Interviewer: The target is the thiol-disulfide oxidoreductase YkuV from Bacillaceae: MQLRESIPDLSGATNWLHQEIRKEELEHGLPVLIHFWSVSCDSCKRNIPVLNSVMEAHKGKIQVIAVHMPRSEKDKDLKQVIQQAQKYNIVQPIAIDDQYSLAHSFSVRTVPAYFLFDGEGQLRYKQTSGSARLLKKRIERFVD

The starting antibody Fv, numbered sequentially along each chain, is: VH: QVQLQESGPGLVKPSETLSLTCTVSGFFLSNGYYHWVRQAPGKGLEWLGVIHLFGFERYNTPFTSRLTISVDTSKNQFSLKLSSVTAADTAVYYCARADGKGLSHWGQGTLVTVSS VL: EIVLTQSPDFQSVTPKEKVTITCRASESVYRFLHWYQQKPDQSPKLLIKHVSTLASGIPSRFSGSGSGTDFTLTINSLEAEDAATYYCQQNFNGLYTFGQGTKLEIK

This is the structural model for those sequences.
């Protein structure tokens, strides 16, 4: 994805966990963080507690959607995905992307990946891999 | 057609454990979110908690120390245990299933009285 | 700890009138807000999901609007069968809460 592109259509997800959401159902005027993870991705999971802390500190100021992008057929095990969501306290909507439709729309090849959209739905920041500290710093500058 | 049916004792003594079961029919317990909600006589709806078949669970804050929700896939059932009950726990108890946006399916409810 | 406050608690209404019920959240629930109807001695019934989408089989006289912290349920041209208690409910962030309810009675 290029900067200032709009949030891709989310309807291509194979399934949803917790809540289902279309992009038109997002609150206009608030930033959106979309993050790609996988149950087999240790660096993704290391970053989730930092994301949870940032979301708690800025609740009501940012909307968050998780996308589970499998790295292998084993990663498509829905039981494993839901168990890891419990373990890491992932409570936001989780798009299940077993057919890589969302990965294609966002041009995601590897996890973790993070896409930060402004209140007008335009991409302002993206990060592939990298530290949770850098991601936290960027989110905090953006919501305040 | 999904149907939910609560079952369990209608009378529980104070300090004991309230135990209820919800039987789901017309649908296998699968990718879905299953809830318990209660309503004290003449009062509003109170959400108790949720479980997903694969072990995701959340409880309403006042109940985190006394409430357990569990699933038995072989019986197509999910259950509620509420420990250390008092008269304040007297209510109609509902089980419900979410369709991803709301509680779309509800059981008929069962009254549980805690006699003090 | 999201609290939903409905207004009014009670309203006595005449058939064919327009009825408005409000729900205010203590913090933003975005669009994760739903409405339920509960008739006497019955289980609650999902009425409106995700602010404004009618559930299956719900008459078009019901509508919902709002976002963030302020939400409205509207019944255009009330019918006698609409006598019930109405609840808003949020499911933001993995926790669910209900409003205290609004009881509608027919004069």
């Amino acid at each position: 994805m290029q900067l200032r592109e709009s949030i891709p259509d989310l309807s291509g997800a194979t399934n949803w966990l917790h809540q289902e959401i279309r992009k038109e159902e997002l609150e206009h005027g608030l930033p959106v963080l979309i993050h790609f993870w996988s149950v087999s991705c240790d660096s993704c999971k290391r970053n989730i507690p930092v994301l949870n802390s940032v979301m708690e500190a800025h609740k009501g100021k940012i909307q968050v959607i998780a996308v589970h992008m499998p790295r292998s057929e084993k990663d498509k095990d829905l039981k494993q995905v839901i168990q890891q969501a419990q373990k890491y306290n992932i409570v936001q909507p989780i798009a299940i992307d077993d057919q890589y439709s969302l990965a294609h729309s966002f041009s995601v090849r590897t996890v973790p990946a993070y896409f930060l959209f402004d209140g007008e739905g335009q991409l302002r920041y993206k990060q592939t891999s990298g530290s949770a500290r850098l991601l936290k710093k960027r989110i905090e500058r953006f919501v305040d | 057609q999904v149907q939910l049916q609560e079952s369990g004792p209608g009378l529980v003594k104070p300090s004991e454990t309230l135990s209820l079961t919800c039987t789901v029919s017309g649908f296998f317990l699968s990718n879905g979110y299953y809830h318990w909600v209660r309503q004290a006589p003449g009062k509003g709806l109170e959400w108790l908690g949720v479980i997903h078949l694969f072990g995701f669970e959340r409880y309403n804050t006042p109940f985190t120390s006394r409430l357990t929700i569990s699933v038995d896939t072989s019986k197509n059932q999910f259950s509620l245990k509420l420990s250390s009950v008092t008269a304040a726990d007297t209510a109609v108890y509902y089980c419900a299933r979410a369709d991803g946006k709301g509680l779309s399916h509800w059981g008929q409810g069962t009254l549980v009285t805690v006699s003090s | 700890e999201i609290v939903l406050t409905q207004s009014p608690d009670f309203q006595s209404v005449t058939p064919k009138e327009k009825v408005t019920i409000t729900c205010r959240a203590s913090e933003s629930v975005y669009r994760f807000l739903h409405w339920y109807q509960q008739k006497p001695d019955q289980s609650p019934k999902l009425l409106i999901k995700h602010v404004s989408t009618l559930a299956s089989g719900i008459p078009s006289r019901f509508s919902g609007s709002g976002s963030g912290t302020d939400f409205t349920l509207t019944i255009n041209s009330l019918e006698a069968e609409d006598a019930a208690t109405y609840y808003c409910q949020q499911n933001f962030n993995g926790l669910y809460t209900f409003g205290q309810g609004t009881k509608l009675e027919i004069k």

Designer: Every structure and verdict on binding here comes from computation, not measurement.

Interviewer: The first round takes VL asparagine 93 to serine, in CDR-L3. What happens?

Designer: It underperforms the start in silico by a wide margin. VL Asn93 only grazes target Val91, yet with serine the complex has no reliable predicted arrangement. So faint a contact does not explain the drop. The start remains the template, our best design so far.

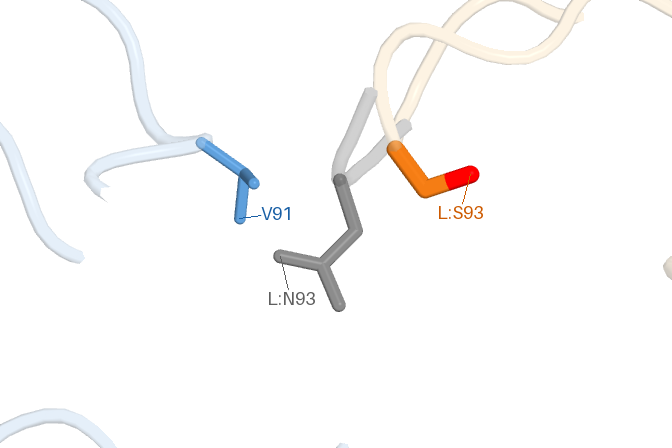
VL asparagine 93 to serine beside target Val91, with the old side chain gray, the new one orange and the target blue. Each close-up shows one of several predicted models, with close polar atoms joined by dashes; some don't hold up in repeat predictions, and the text doesn't count them.

Interviewer: What about VH histidine 52 to isoleucine, in CDR-H2?

Designer: That comes out far behind in the prediction. VH His52 rests against target Ile82, and the variant cannot be placed with confidence. A branched aliphatic side chain may be a poor substitute for a flat, polar ring, even beside a hydrophobic partner.

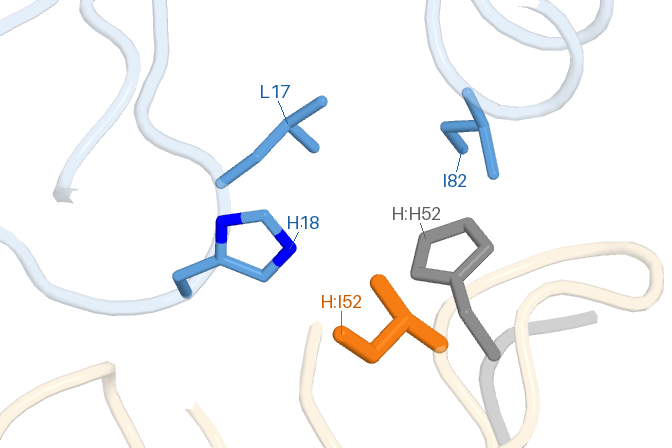
VH histidine 52 to isoleucine, with target Leu17, His18 and Ile82.

Interviewer: And VH phenylalanine 54 to proline, in the same loop?

Designer: It underperforms heavily in silico. VH Phe54 covers Leu78, Lys79 and Ile82 on a target helix, while proline yields no dependable binding mode. Proline removes the aromatic surface and restricts the backbone, and either could matter.

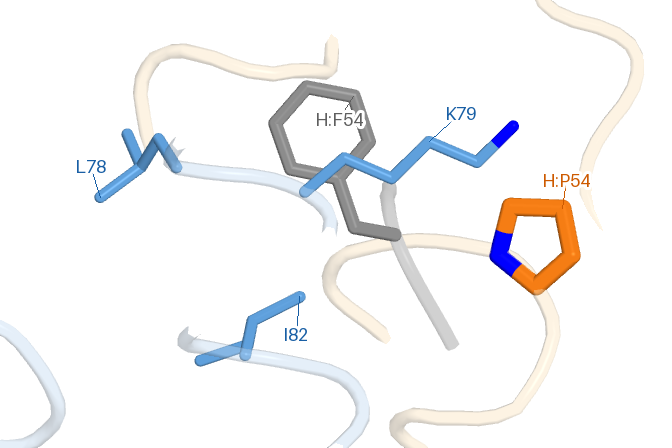
VH phenylalanine 54 to proline, overlaid on the template's pose, with target Leu78, Lys79 and Ile82.

Interviewer: How does VL phenylalanine 32 to tyrosine fare, in CDR-L1?

Designer: It comes out ahead in the prediction and becomes the template. Phenylalanine lies against target Gln19 and Ile21; tyrosine keeps those contacts and also reaches target Pro93. The added hydroxyl plausibly extends the fit while preserving the ring's packing.

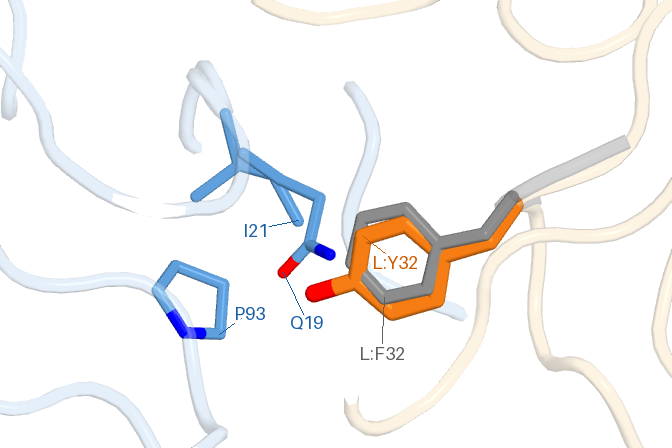
VL phenylalanine 32 to tyrosine, with target Gln19, Ile21 and Pro93.

Interviewer: What does VH histidine 52 to tryptophan do?

Designer: In silico, it greatly underperforms the new template. The histidine's contact with target Ile82 gives way to an uncertain placement of the antibody. Tryptophan is flat too, but its larger ring system may not fit.

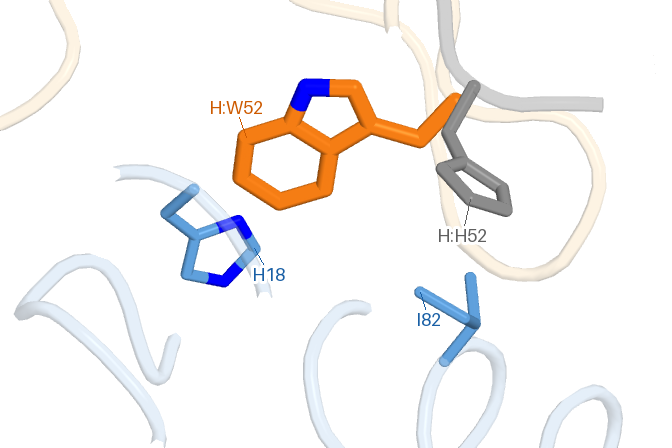
VH histidine 52 to tryptophan, overlaid on the template's pose, with target His18 and Ile82.

Interviewer: And VH histidine 52 to tyrosine?

Designer: This also comes out far behind in the prediction. Where histidine meets target Ile82, tyrosine gives no trustworthy complex to inspect. Neither aromaticity nor hydrophobicity seems sufficient, which suggests a need for histidine's particular shape and polarity.

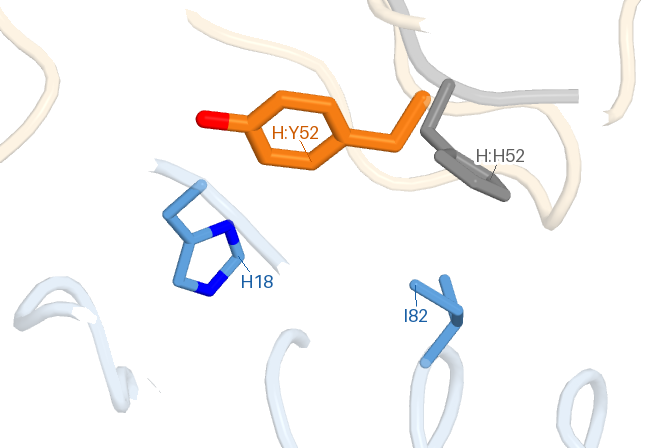
VH histidine 52 to tyrosine, overlaid on the template's pose, with target His18 and Ile82.

Interviewer: Next door in CDR-H2, what comes of VH leucine 53 to isoleucine?

Designer: It outperforms the template in silico and is carried forward. Neither side chain touches the target consistently. Elsewhere, hydrogen bonds appear from VH Arg58 to target Gln86 and from VL His50 to target Gln19. Branching closer to the backbone may adjust the loop, so any benefit is probably indirect.

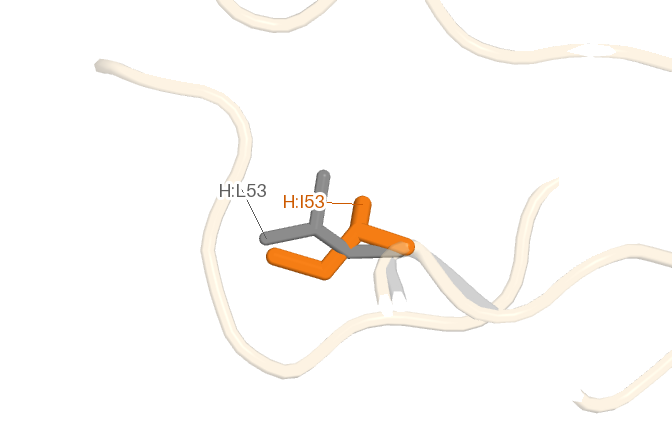
VH leucine 53 to isoleucine, with no target residue near enough to draw.

Interviewer: What about VL serine 28 to glutamate, in CDR-L1?

Designer: The replacement comes out behind in the prediction. Serine sits against target Gly60. Glutamate keeps that contact and adds target Leu30, but brings its negative charge near target Glu27.

Repulsion may explain the losses elsewhere: the backbone hydrogen bond between VH Gly100 and target Glu20, the salt bridge from VH Lys101 to target Glu25, and the packing of VL Glu27 against target Lys59.

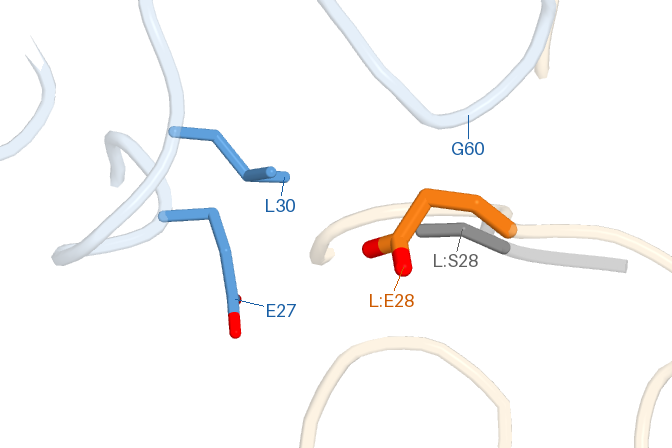
VL serine 28 to glutamate, with target Glu27, Leu30 and Gly60.

Interviewer: This round pairs VL threonine 53 to tyrosine, in CDR-L2, with VL glycine 94 to isoleucine, in CDR-L3. What is the result?

Designer: Together they outperform the template in silico, and both are kept. VL Thr53 only brushes target Arg22 and Glu25, whereas tyrosine lies against that glutamate. VL Gly94 hardly reaches target Val91, whereas isoleucine nestles against both it and target His18. The larger side chains probably fill spare room, though neither can take the credit alone.

Elsewhere, VH Asn31 and VH Lys101 gain hydrogen bonds to the backbones of target Trp16 and Glu20, respectively, and VH Phe56 gains contact with target Ile82. VH Arg58 loses its bonds to target Gln86 and Asn89, and VL Glu27 its packing against target Lys59.

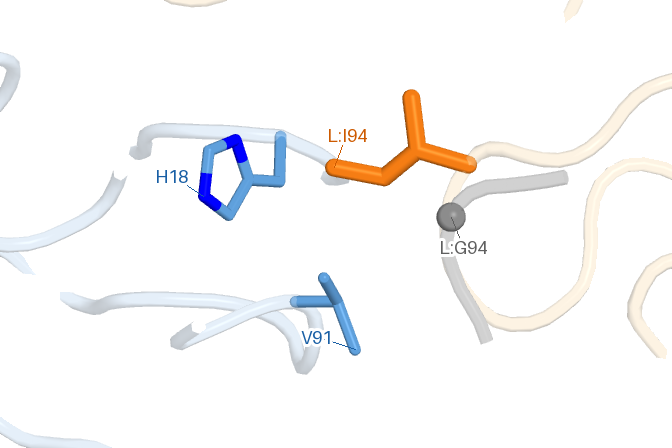
VL glycine 94 to isoleucine, with target His18 and Val91.

Interviewer: How about VH glycine 55 to glutamate, in CDR-H2, with VL tyrosine 32 to phenylalanine?

Designer: That pair underperforms in silico. VH position 55 trades a faint touch on target Ile82 for one on target Gln86, and VL Phe32 meets target Gln19, Ile21 and Pro93 as tyrosine does. VH Lys101 loses its bond to the target Glu20 backbone, while VH Arg58 regains its hydrogen bonds. These mixed changes do not clearly explain the result or single out either replacement.

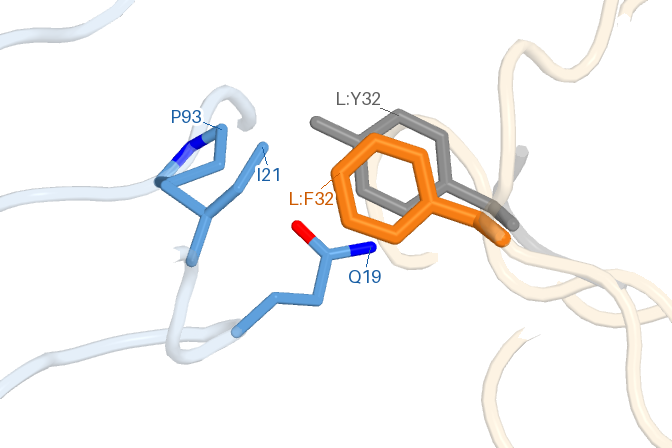
VL tyrosine 32 to phenylalanine, with target Gln19, Ile21 and Pro93.

Interviewer: What follows from VH phenylalanine 54 to glycine?

Designer: In the prediction, it comes out behind. The ring's packing against target Leu78, Lys79 and Ile82 dwindles to glancing contact with target Lys79, Ile82 and Gln83. VH Asn31 also loses its hydrogen bonds to target Asn15 and Trp16. Taken with the proline result, this suggests the helix favors a substantial hydrophobic cover.

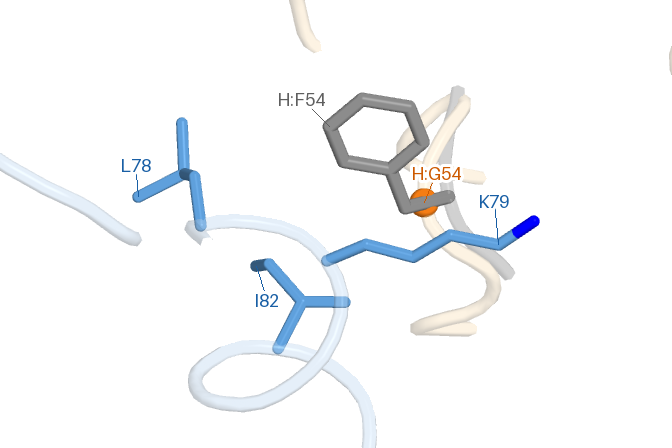
VH phenylalanine 54 to glycine, with target Leu78, Lys79 and Ile82.

Interviewer: And if VH tyrosine 33 to phenylalanine, in CDR-H1, accompanies VH phenylalanine 54 to glycine?

Designer: The combination underperforms the template severely in silico. VH Phe33 still lies against target Leu17 and His18, but lacks the hydroxyl that bonds to that histidine's side chain and backbone. The losses seen with VH Gly54 recur. Since glycine alone costs less, the hydroxyl appears to matter, at least in this background.

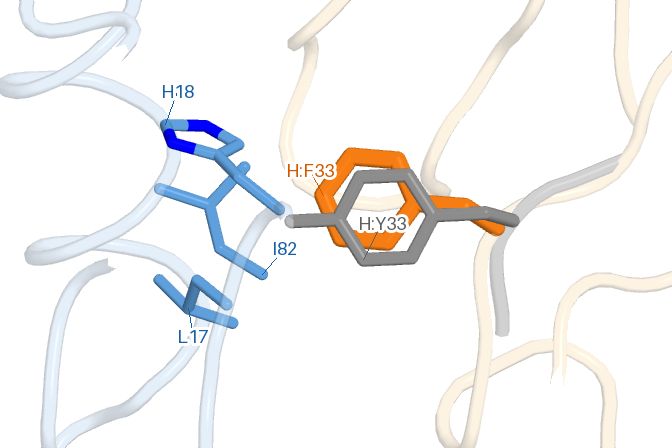
VH tyrosine 33 to phenylalanine, with target Leu17, His18 and Ile82.

Interviewer: What about VH histidine 52 to tryptophan with VL asparagine 93 to glycine?

Designer: They come out far behind in the prediction. In the template, VH His52 contacts target Ile82 and VL Asn93 now rests on target Val91; the variant has no convincing docked arrangement. The tryptophan alone has a similar effect on an earlier template, so this says little about the glycine.

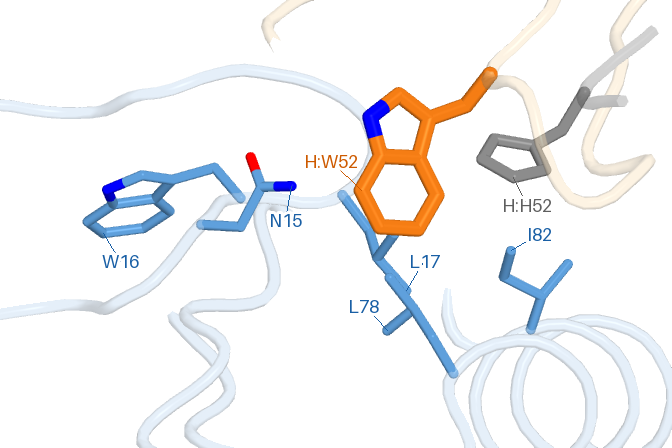
VH histidine 52 to tryptophan, with target Asn15, Trp16, Leu17, Leu78 and Ile82.

Interviewer: Where does VH arginine 58 to tyrosine, in CDR-H2, land when paired with VL tyrosine 30 to asparagine, in CDR-L1?

Designer: Far behind the template in the prediction. VL Tyr30 fits against target Leu30, Gly60, Ile62 and Gln63, hydrogen bonding to the backbones of that glycine and isoleucine. Asparagine offers only a bond to target Glu27.

Meanwhile, VH position 58 shifts from target Val91 to target Gln86, and VH Tyr33 loses its bond to the target His18 side chain. Losing the VL ring is a plausible cause, but the replacements are not tested separately.

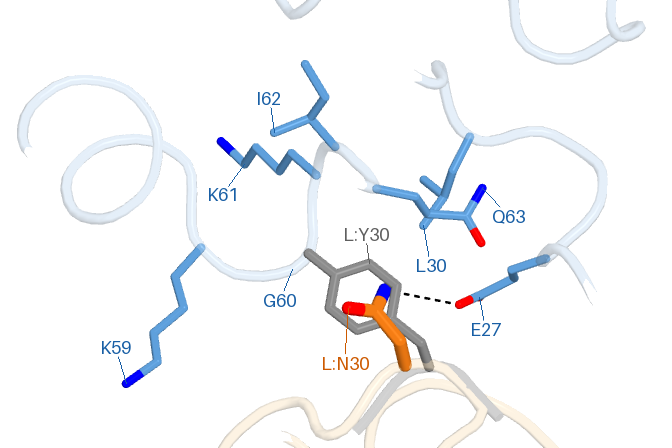
VL tyrosine 30 to asparagine, with target Glu27, Leu30 and Lys59 through Gln63.

Interviewer: How does VH tyrosine 33 to glutamine do?

Designer: It underperforms in silico. Glutamine still touches target His18 and bonds to its backbone, but gives up the bond to its side chain and the contact with target Leu17. Hydrogen bonds from VH Asn31 and VH Lys101 go too. This position seems to favor a ring and a polar tip together.

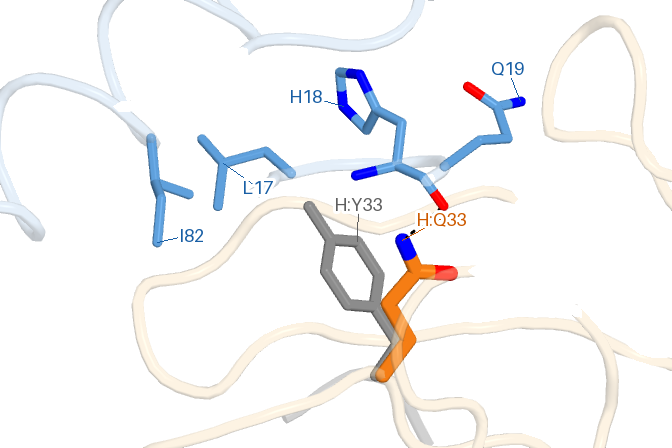
VH tyrosine 33 to glutamine, with target Leu17, His18, Gln19 and Ile82.

Interviewer: And VL arginine 31 to serine, in CDR-L1?

Designer: It comes out about level in the prediction, so the template keeps arginine. Arginine leans on target Glu27, while serine hydrogen bonds to the backbone of target Glu25. One modest interaction may compensate for the other.

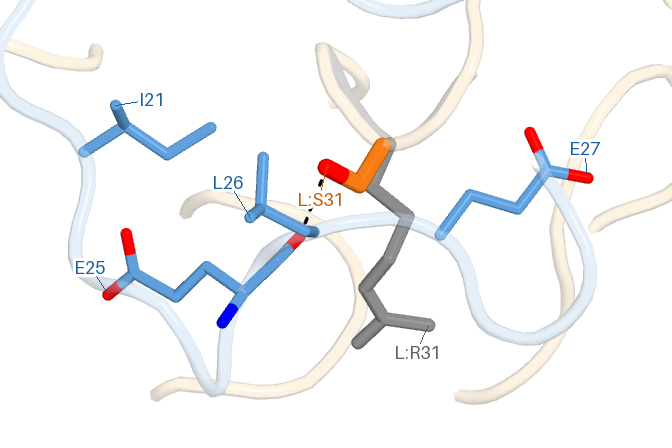
VL arginine 31 to serine, with target Ile21, Glu25, Leu26 and Glu27.

Interviewer: What does VH histidine 52 to isoleucine do on the current template?

Designer: Once again it underperforms by a large margin in silico. Histidine sits against target Ile82, and isoleucine leaves the complex unresolved. The replacements carried forward do not appear to relax this position's requirements.

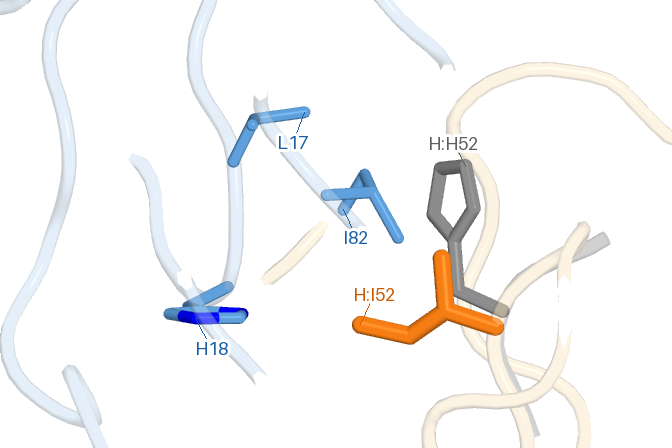
VH histidine 52 to isoleucine, overlaid on the template's pose, with target Leu17, His18 and Ile82.

Interviewer: Which design ranks highest overall?

Designer: The template from round nine, which comes out far ahead of the start in the prediction and has a confidently modelled interface. It carries VH leucine 53 to isoleucine, VL phenylalanine 32 to tyrosine, VL threonine 53 to tyrosine and VL glycine 94 to isoleucine.

Its sequence is: VH: QVQLQESGPGLVKPSETLSLTCTVSGFFLSNGYYHWVRQAPGKGLEWLGVIHIFGFERYNTPFTSRLTISVDTSKNQFSLKLSSVTAADTAVYYCARADGKGLSHWGQGTLVTVSS VL: EIVLTQSPDFQSVTPKEKVTITCRASESVYRYLHWYQQKPDQSPKLLIKHVSYLASGIPSRFSGSGSGTDFTLTINSLEAEDAATYYCQQNFNILYTFGQGTKLEIK

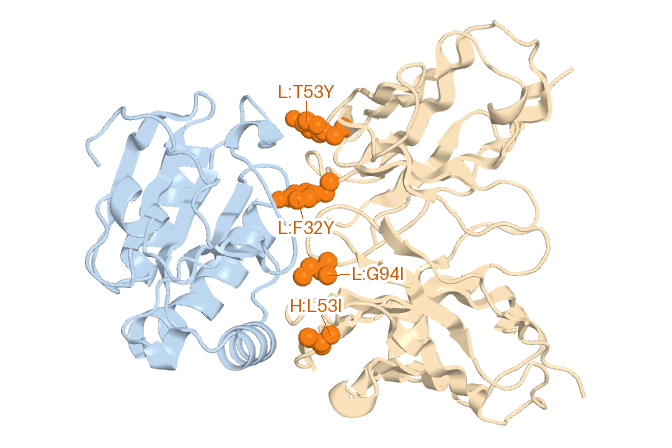
The whole complex, with the target pale blue, the binder pale orange and side chains that differ from the start as orange spheres.

Interviewer: So what does this target want from a binder?

Designer: The predictions favor rings matched to their surroundings: histidine at VH 52 and phenylalanine at VH 54 against the target helix around Ile82, tyrosine at VH 33 bonding to target His18, and tyrosine at VL 32 beside target Gln19, Ile21 and Pro93. They also prefer isoleucine to leucine at VH 53, probably indirectly.

On evidence from paired replacements, they favor tyrosine at VL 30 against the target loop around Gly60, tyrosine at VL 53 beside target Glu25, and isoleucine at VL 94 against target His18 and Val91. VL 31 tolerates arginine or serine.

They disfavor isoleucine or larger rings at VH 52, serine in place of asparagine at VL 93, a negative charge at VL 28 near target Glu27, and stripping away the rings and hydroxyls that carry the modelled interface.